# A nanobody against a Kelch repeat-containing protein

The target is a Kelch repeat-containing protein from Mesangiospermae.

Target sequence: MFRKCIYLFVQVQYGDVYMLDEGNKWKQLPPMPLPNSHIEFAWVLVNNSIIVVGGTTMKHPITKKMILVGDVFRFNLDSLRWSVIGRMPFRIKTTLAAFWNGWLYFTSGQRDRGPHDPSPRKVVGSIYRTKLSLT

Starting nanobody, numbered sequentially: QVQLQESGGGLVQAGGSLRLSCAASGSISRFLLMGWYRQAPGKQRELVAHSLINGKTYYADSVKGRFTISRDNAKNTVYLQMNSLKPEDTAVYYCNARGLSLGGPGPSYWGQGTQVTVSS

All structures and binding effects here are computed, and none has been tested by experiment.

## CDR3 and the neighbouring loops

Trial 1. What do the binder changes Leu33Gly, Gly99Leu and Ser101Gly do together? Leu33 packs against target Leu34, Gly99 has no consistent partner, and Ser101's backbone hydrogen-bonds to target His60.

Result: They are predicted to destabilize the complex greatly, leaving no reliable pose. The new glycines may cost packing and loosen the loops. The starting design remains the running best.

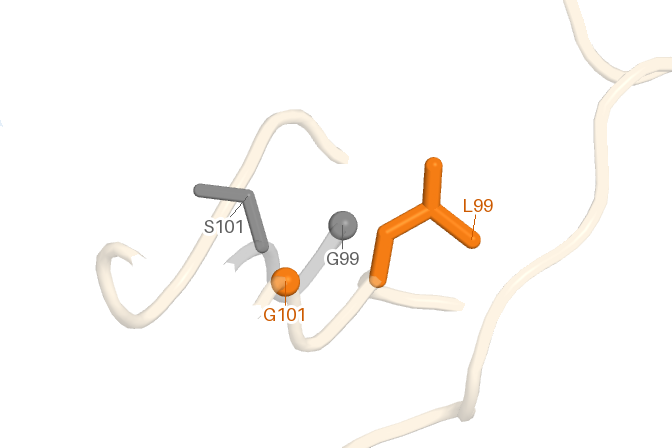
Ser101Gly and Gly99Leu, with no target residue near enough to draw; close-ups show old side chains gray, new ones orange and target residues blue. These views use one predicted model apiece and draw its polar contacts as dashes; the text follows the consensus of the predictions, so the two can differ.

Trial 2. How about Leu33Ile, Arg98Ala and Leu102Ile? The leucines touch target Leu34 and Ile62 respectively, while Arg98 forms a salt bridge with target Asp71, near the like-charged Arg87.

Result: Strong destabilization is predicted, with no dependable placement. Alanine cannot keep the salt bridge, a plausible cause.

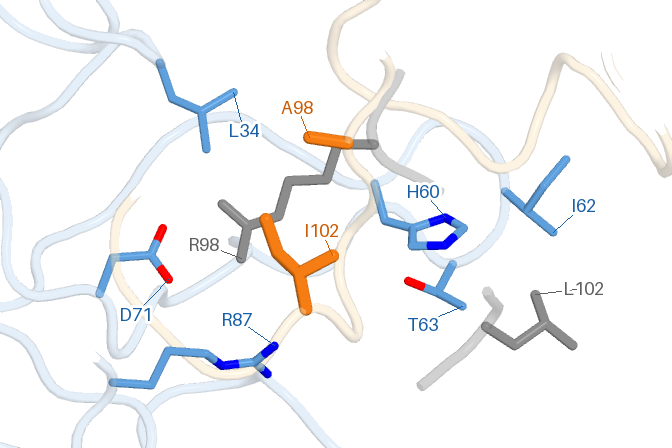
Leu102Ile and Arg98Ala with target Ile62, Asp71 and Arg87.

Trial 3. Can arginines serve, through Asn54Arg and Leu100Arg? Asn54 rests on target Met58, and Leu100 on target His60, Pro61 and Ile67.

Result: The pair is predicted to destabilize the complex severely, and the pose is uncertain. Charge probably suits these largely nonpolar surfaces poorly.

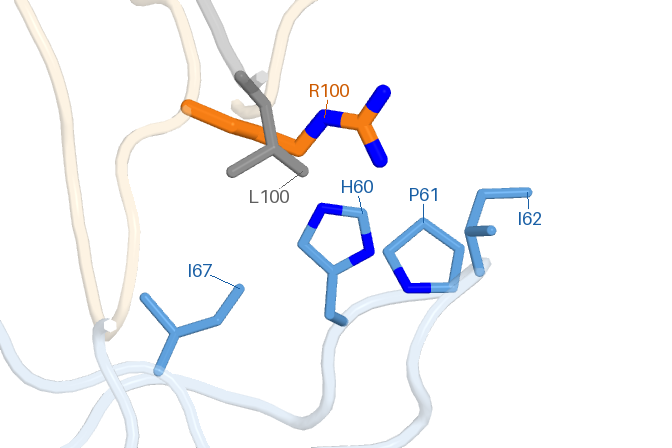
Leu100Arg with target His60, Pro61 and Ile67.

## Around target Ile62, Arg91 and Met58

Trial 4. What follows from Leu102Ile and Gly103Asp? Leu102 lies against target Ile62, and Gly103's backbone hydrogen-bonds to target Arg91.

Result: These changes are predicted to stabilize the complex, and both enter the running best. Ile102 touches target Thr63 as well as Ile62. Asp103 keeps the backbone bond and adds packing and a hydrogen bond with target His116. Either residue's extra contacts could explain the gain.

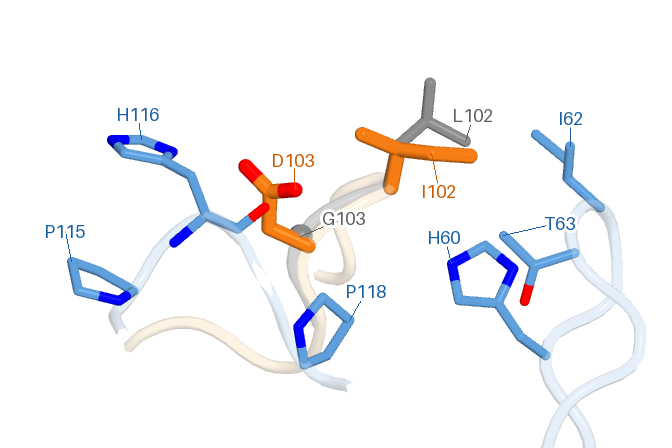
Gly103Asp and Leu102Ile with target Ile62, Thr63 and His116.

Trial 5. What happens with Asn54Ile and Gly106Glu? Asn54 contacts target Met58, and Gly106 just grazes target Arg87.

Result: The model predicts a far less stable complex and cannot settle on a pose. Both replacements seem to complement their neighbours, so contacts do not explain this.

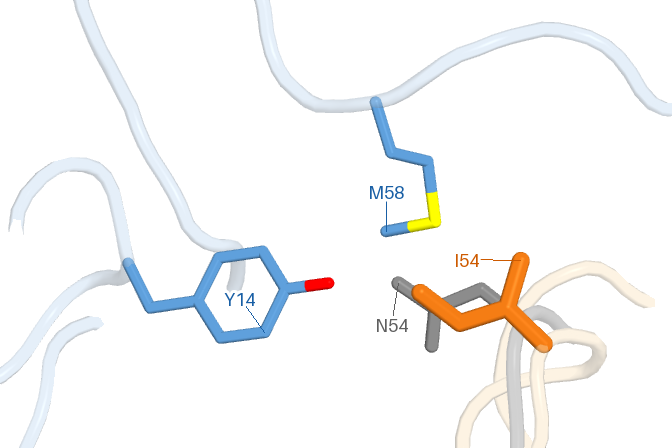
Asn54Ile with target Tyr14 and Met58.

Trial 6. How do Tyr58Gln, Ile102Ser and Asp103Gln fare? Tyr58 meets target Pro31, Ile102 meets target Ile62 and Thr63, and Asp103 bonds to target Arg91 and His116.

Result: Together they are predicted to destabilize the complex sharply, with no trustworthy pose. Replacing a ring and a branched hydrocarbon with polar groups probably sacrifices packing.

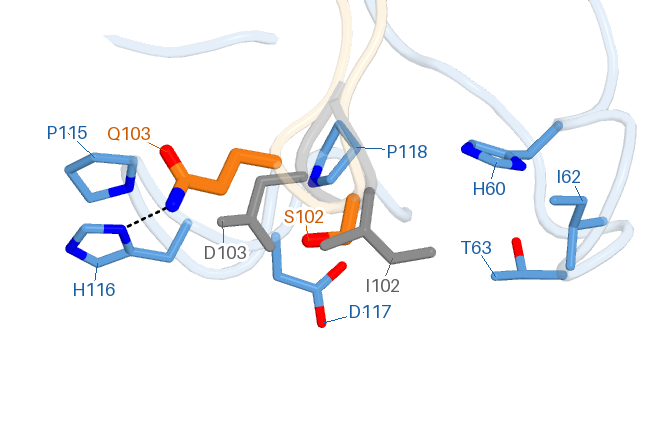
Asp103Gln and Ile102Ser with target Ile62, Thr63 and His116.

Trial 7. Will rings fit, as in Arg98Tyr and Ile102His? Arg98 pairs with target Asp71, and Ile102 sits against target Ile62 and Thr63.

Result: A large destabilization is predicted, and the binder's position is unclear. Tyrosine lacks the charge to pair with Asp71, and histidine may match Ile62 poorly.

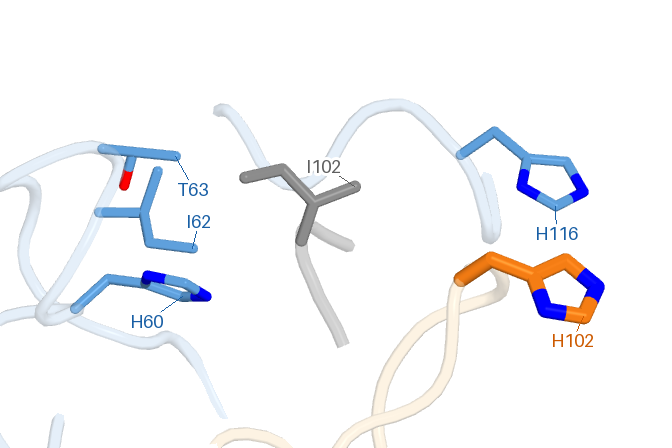
Ile102His with target His60, Ile62 and Thr63.

## Target Pro31, Leu34 and His60

Trial 8. What about Tyr58Phe, Ser101Arg and Gly106His? Tyr58 leans on target Pro31, Ser101's backbone bonds to target His60, and Gly106 brushes target Arg87.

Result: This set is predicted to destabilize the complex heavily, yielding no credible pose. As in trial 5, Gly106 is replaced, so the loop may need glycine's flexibility there.

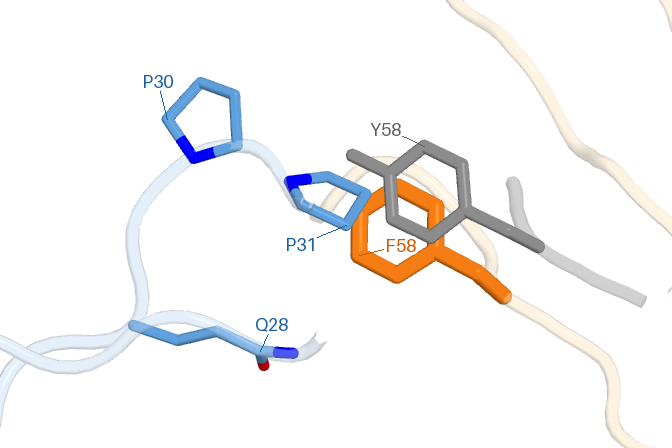
Tyr58Phe with target Gln28, Pro30 and Pro31.

Trial 9. Where do Leu33Val, Thr57Ile and Ser101Arg lead? Leu33 now only skims target Pro33 and Leu34, Thr57 has no regular partner, and Ser101 has its backbone bond to target His60.

Result: Stabilization is predicted, and all three join the running best. Val33 packs against Leu34, Arg101 keeps the backbone bond, and Ile57 still has no steady contact. Binder Leu47 and Ile53 gain packing on target Pro31 and Met58 respectively, suggesting a snugger overall fit. Arg101 alone is therefore unlikely to explain trial 8.

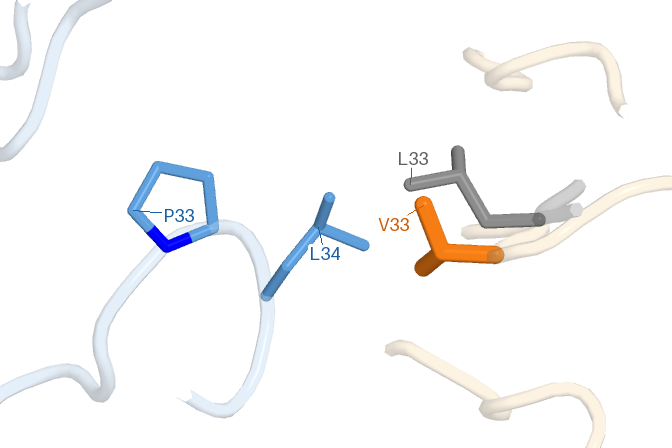
Leu33Val with target Pro33 and Leu34.

## The polar contacts of CDR3

Trial 10. What comes of Arg98Ile and Asp103Gly? Arg98 bridges to target Asp71, while Asp103 engages target Arg91 and His116.

Result: The complex is predicted to lose much stability, with no firm pose. The starting design managed with Gly103, so suspicion falls more on the lost salt bridge.

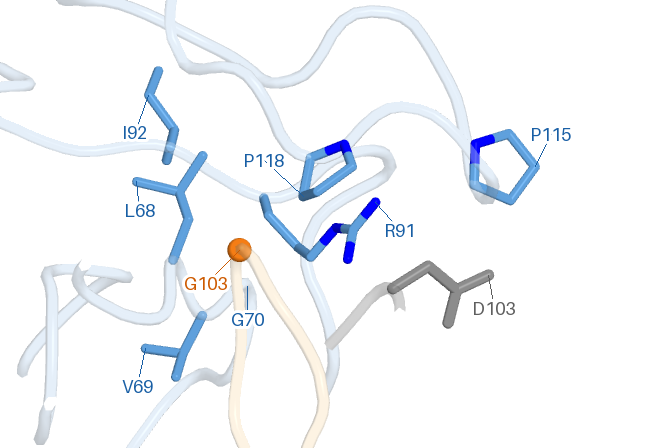
Asp103Gly with target Arg91, Pro115 and Pro118.

Trial 11. Do Asn54Asp and Asp103Arg suit their surroundings? Asn54 touches target Met58, and Asp103 hydrogen-bonds to target Arg91 and His116.

Result: They are predicted to destabilize the complex greatly, and placement is doubtful. Arg103 may be repelled by Arg91, and Asp54 would put charge beside nonpolar Met58.

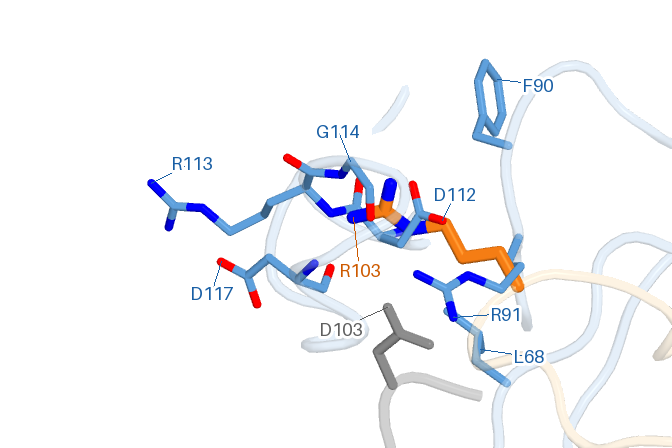
Asp103Arg with target Arg91, Arg113 and Asp117.

## The surface around target Met58 and Ile67

Trial 12. How will Leu32Val, Leu52Met and Pro105Ser behave? Leu32 covers target Leu34 and Met58, Leu52 covers target Pro35 and Met58, and Pro105 rests on target Ile67.

Result: Severe destabilization is predicted, without a convincing pose. Valine may reach too short a distance, and serine gives up proline's rigidity.

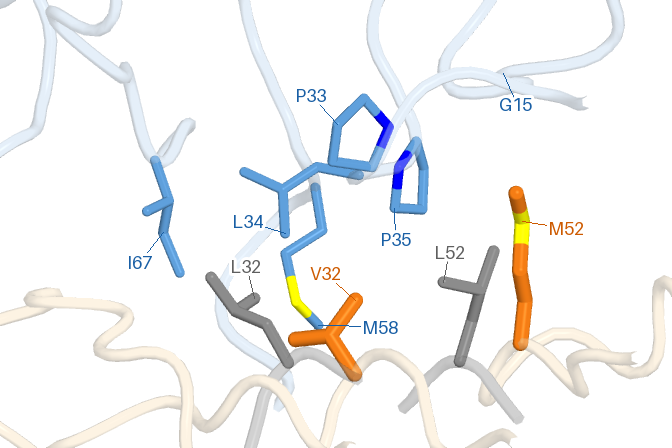
Leu32Val and Leu52Met with target Leu34, Pro35 and Met58.

Trial 13. What is the effect of Lys56Arg, Gly104Ser and Pro105Ile? Lys56 forms a salt bridge with target Asp16, Gly104 grazes target Arg91, and Pro105 contacts target Ile67.

Result: The trio is predicted to destabilize the complex greatly, although a pose is found. Arg56 keeps the bridge and adds target Tyr14, Ser104 brushes target His60, Ile67 and Pro118, and Ile105 packs against target Thr57 and Ile67.

Elsewhere, binder Leu32, His50 and Tyr58 gain target Pro35, Pro31 and Gln28 respectively. However, Leu32 and Val33 lose target Leu34, and Leu52 loses target Met58. A reshaped CDR3 may shift the binder, with new contacts failing to repay the lost packing.

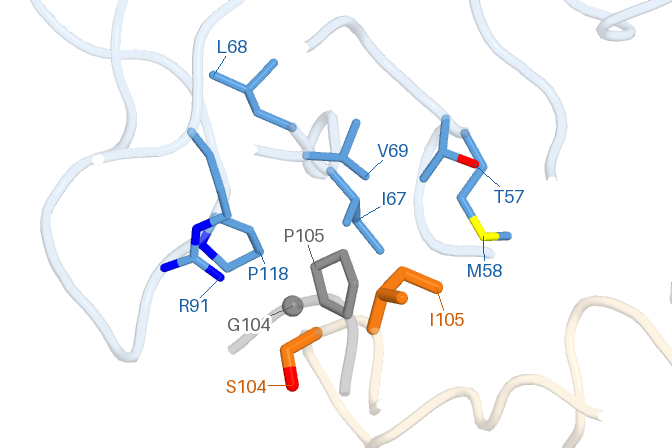
Pro105Ile and Gly104Ser with target Thr57, Ile67 and Pro118.

Trial 14. What if Ile102Thr comes with Asp103Ile? Ile102 touches target Ile62 and Thr63, and Asp103 bonds to target Arg91 and His116.

Result: Predicted stability drops steeply, and no clear pose emerges. Threonine offers less nonpolar surface, and isoleucine's side chain cannot hydrogen-bond to His116.

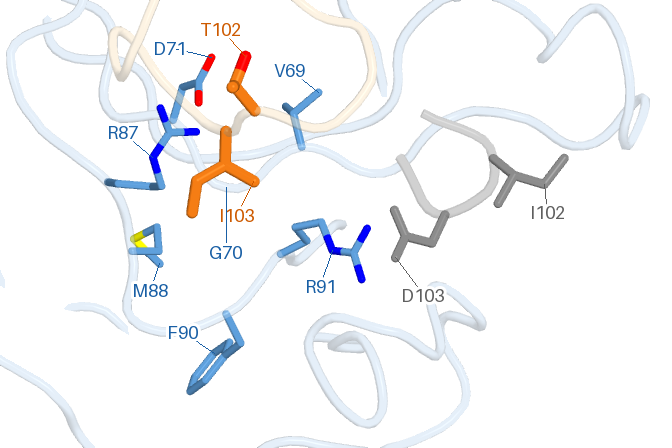
Asp103Ile and Ile102Thr with target Val69, Phe90 and Arg91.

Trial 15. How do Asn54Val, Arg101Lys and Pro105Thr compare? Asn54 lies on target Met58, Arg101's backbone bonds to target His60, and Pro105 meets target Ile67.

Result: These are predicted to destabilize the complex strongly, leaving the pose unresolved. Asparagine and proline may each support a loop shape that their replacements cannot.

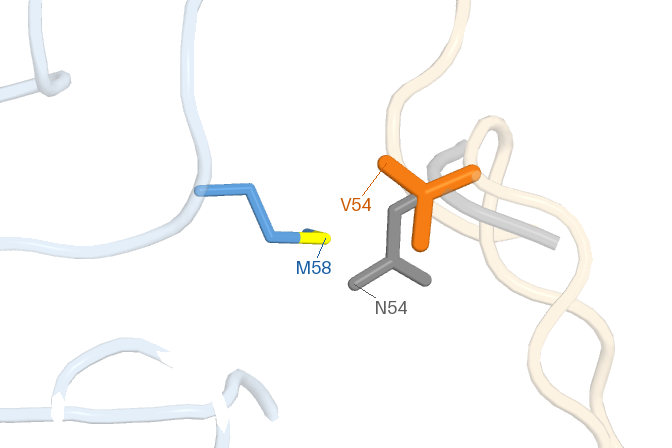
Asn54Val with target Met58.

Trial 16. What do Ile53Phe and Tyr58Lys bring? Ile53 fits against target Met58 and Pro61, and Tyr58 against target Pro30 and Pro31.

Result: A major destabilization is predicted, with no reliable placement. Phenylalanine may crowd its site, while lysine lacks a flat face for the prolines.

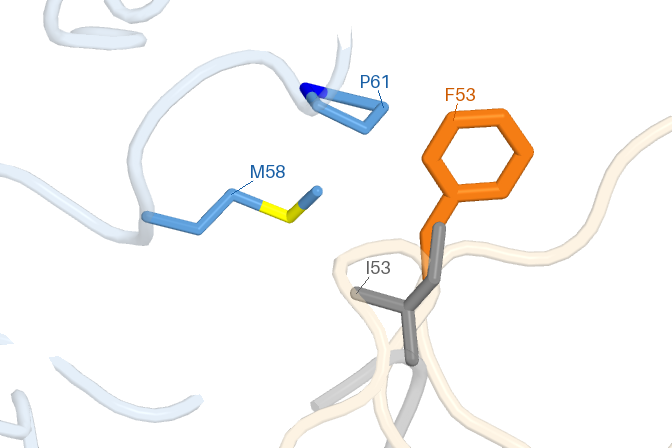
Ile53Phe with target Met58 and Pro61.

Trial 17. And Leu32Glu with Ile53Tyr? Both original residues touch target Met58, with Leu32 also reaching target Leu34 and Ile53 target Pro61.

Result: The pair is predicted to destabilize the complex severely, and the pose is indeterminate. Burying glutamate is probably costly, and a ring at 53 may again be too bulky.

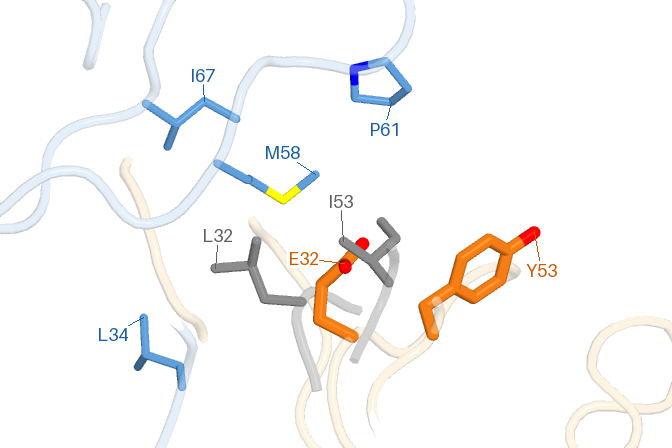
Leu32Glu and Ile53Tyr with target Leu34, Met58 and Pro61.

## The whole interface

The overall best comes from trial 9 and carries Leu33Val, Thr57Ile, Ser101Arg, Leu102Ile and Gly103Asp. Its complex is predicted to be far more stable than the starting one, with moderate confidence in the interface.

Final sequence: QVQLQESGGGLVQAGGSLRLSCAASGSISRFLVMGWYRQAPGKQRELVAHSLINGKIYYADSVKGRFTISRDNAKNTVYLQMNSLKPEDTAVYYCNARGLRIDGPGPSYWGQGTQVTVSS

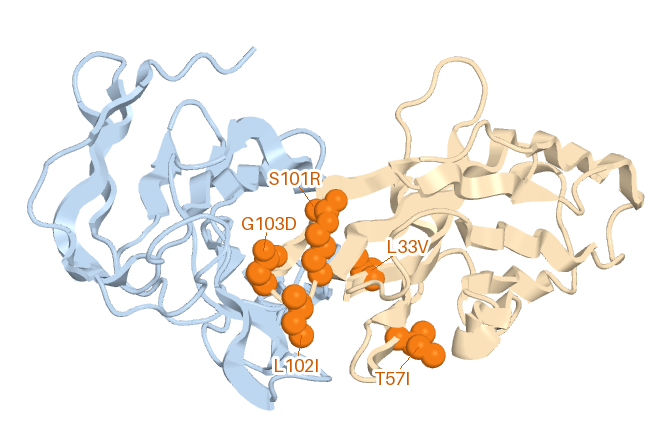
The final complex, with the target pale blue, the binder pale orange and changed side chains as orange spheres.

What does this target want? Every trial combines changes, so preferences at single positions remain inferences.

The predictions favor aliphatic binder residues on the target's nonpolar surface: Leu32, Val33, Leu52 and Ile53 around Leu34, Pro35 and Met58, and Leu100 and Ile102 around Pro61, Ile62 and Ile67. They also favor keeping binder Tyr58 against target Pro30 and Pro31, Asn54 against Met58, and Pro105 against Ile67.

Among polar contacts, they favor binder Arg98 paired with target Asp71, a positive residue at 56 for target Asp16, and Asp103 for target His116. The binder's backbone at 101 and 103 bonds to target His60 and Arg91.

They disfavor charged or small polar replacements for the nonpolar packing residues, rings at binder position 53, removal of Arg98, and changes to the glycine-proline-glycine stretch at 104 to 106.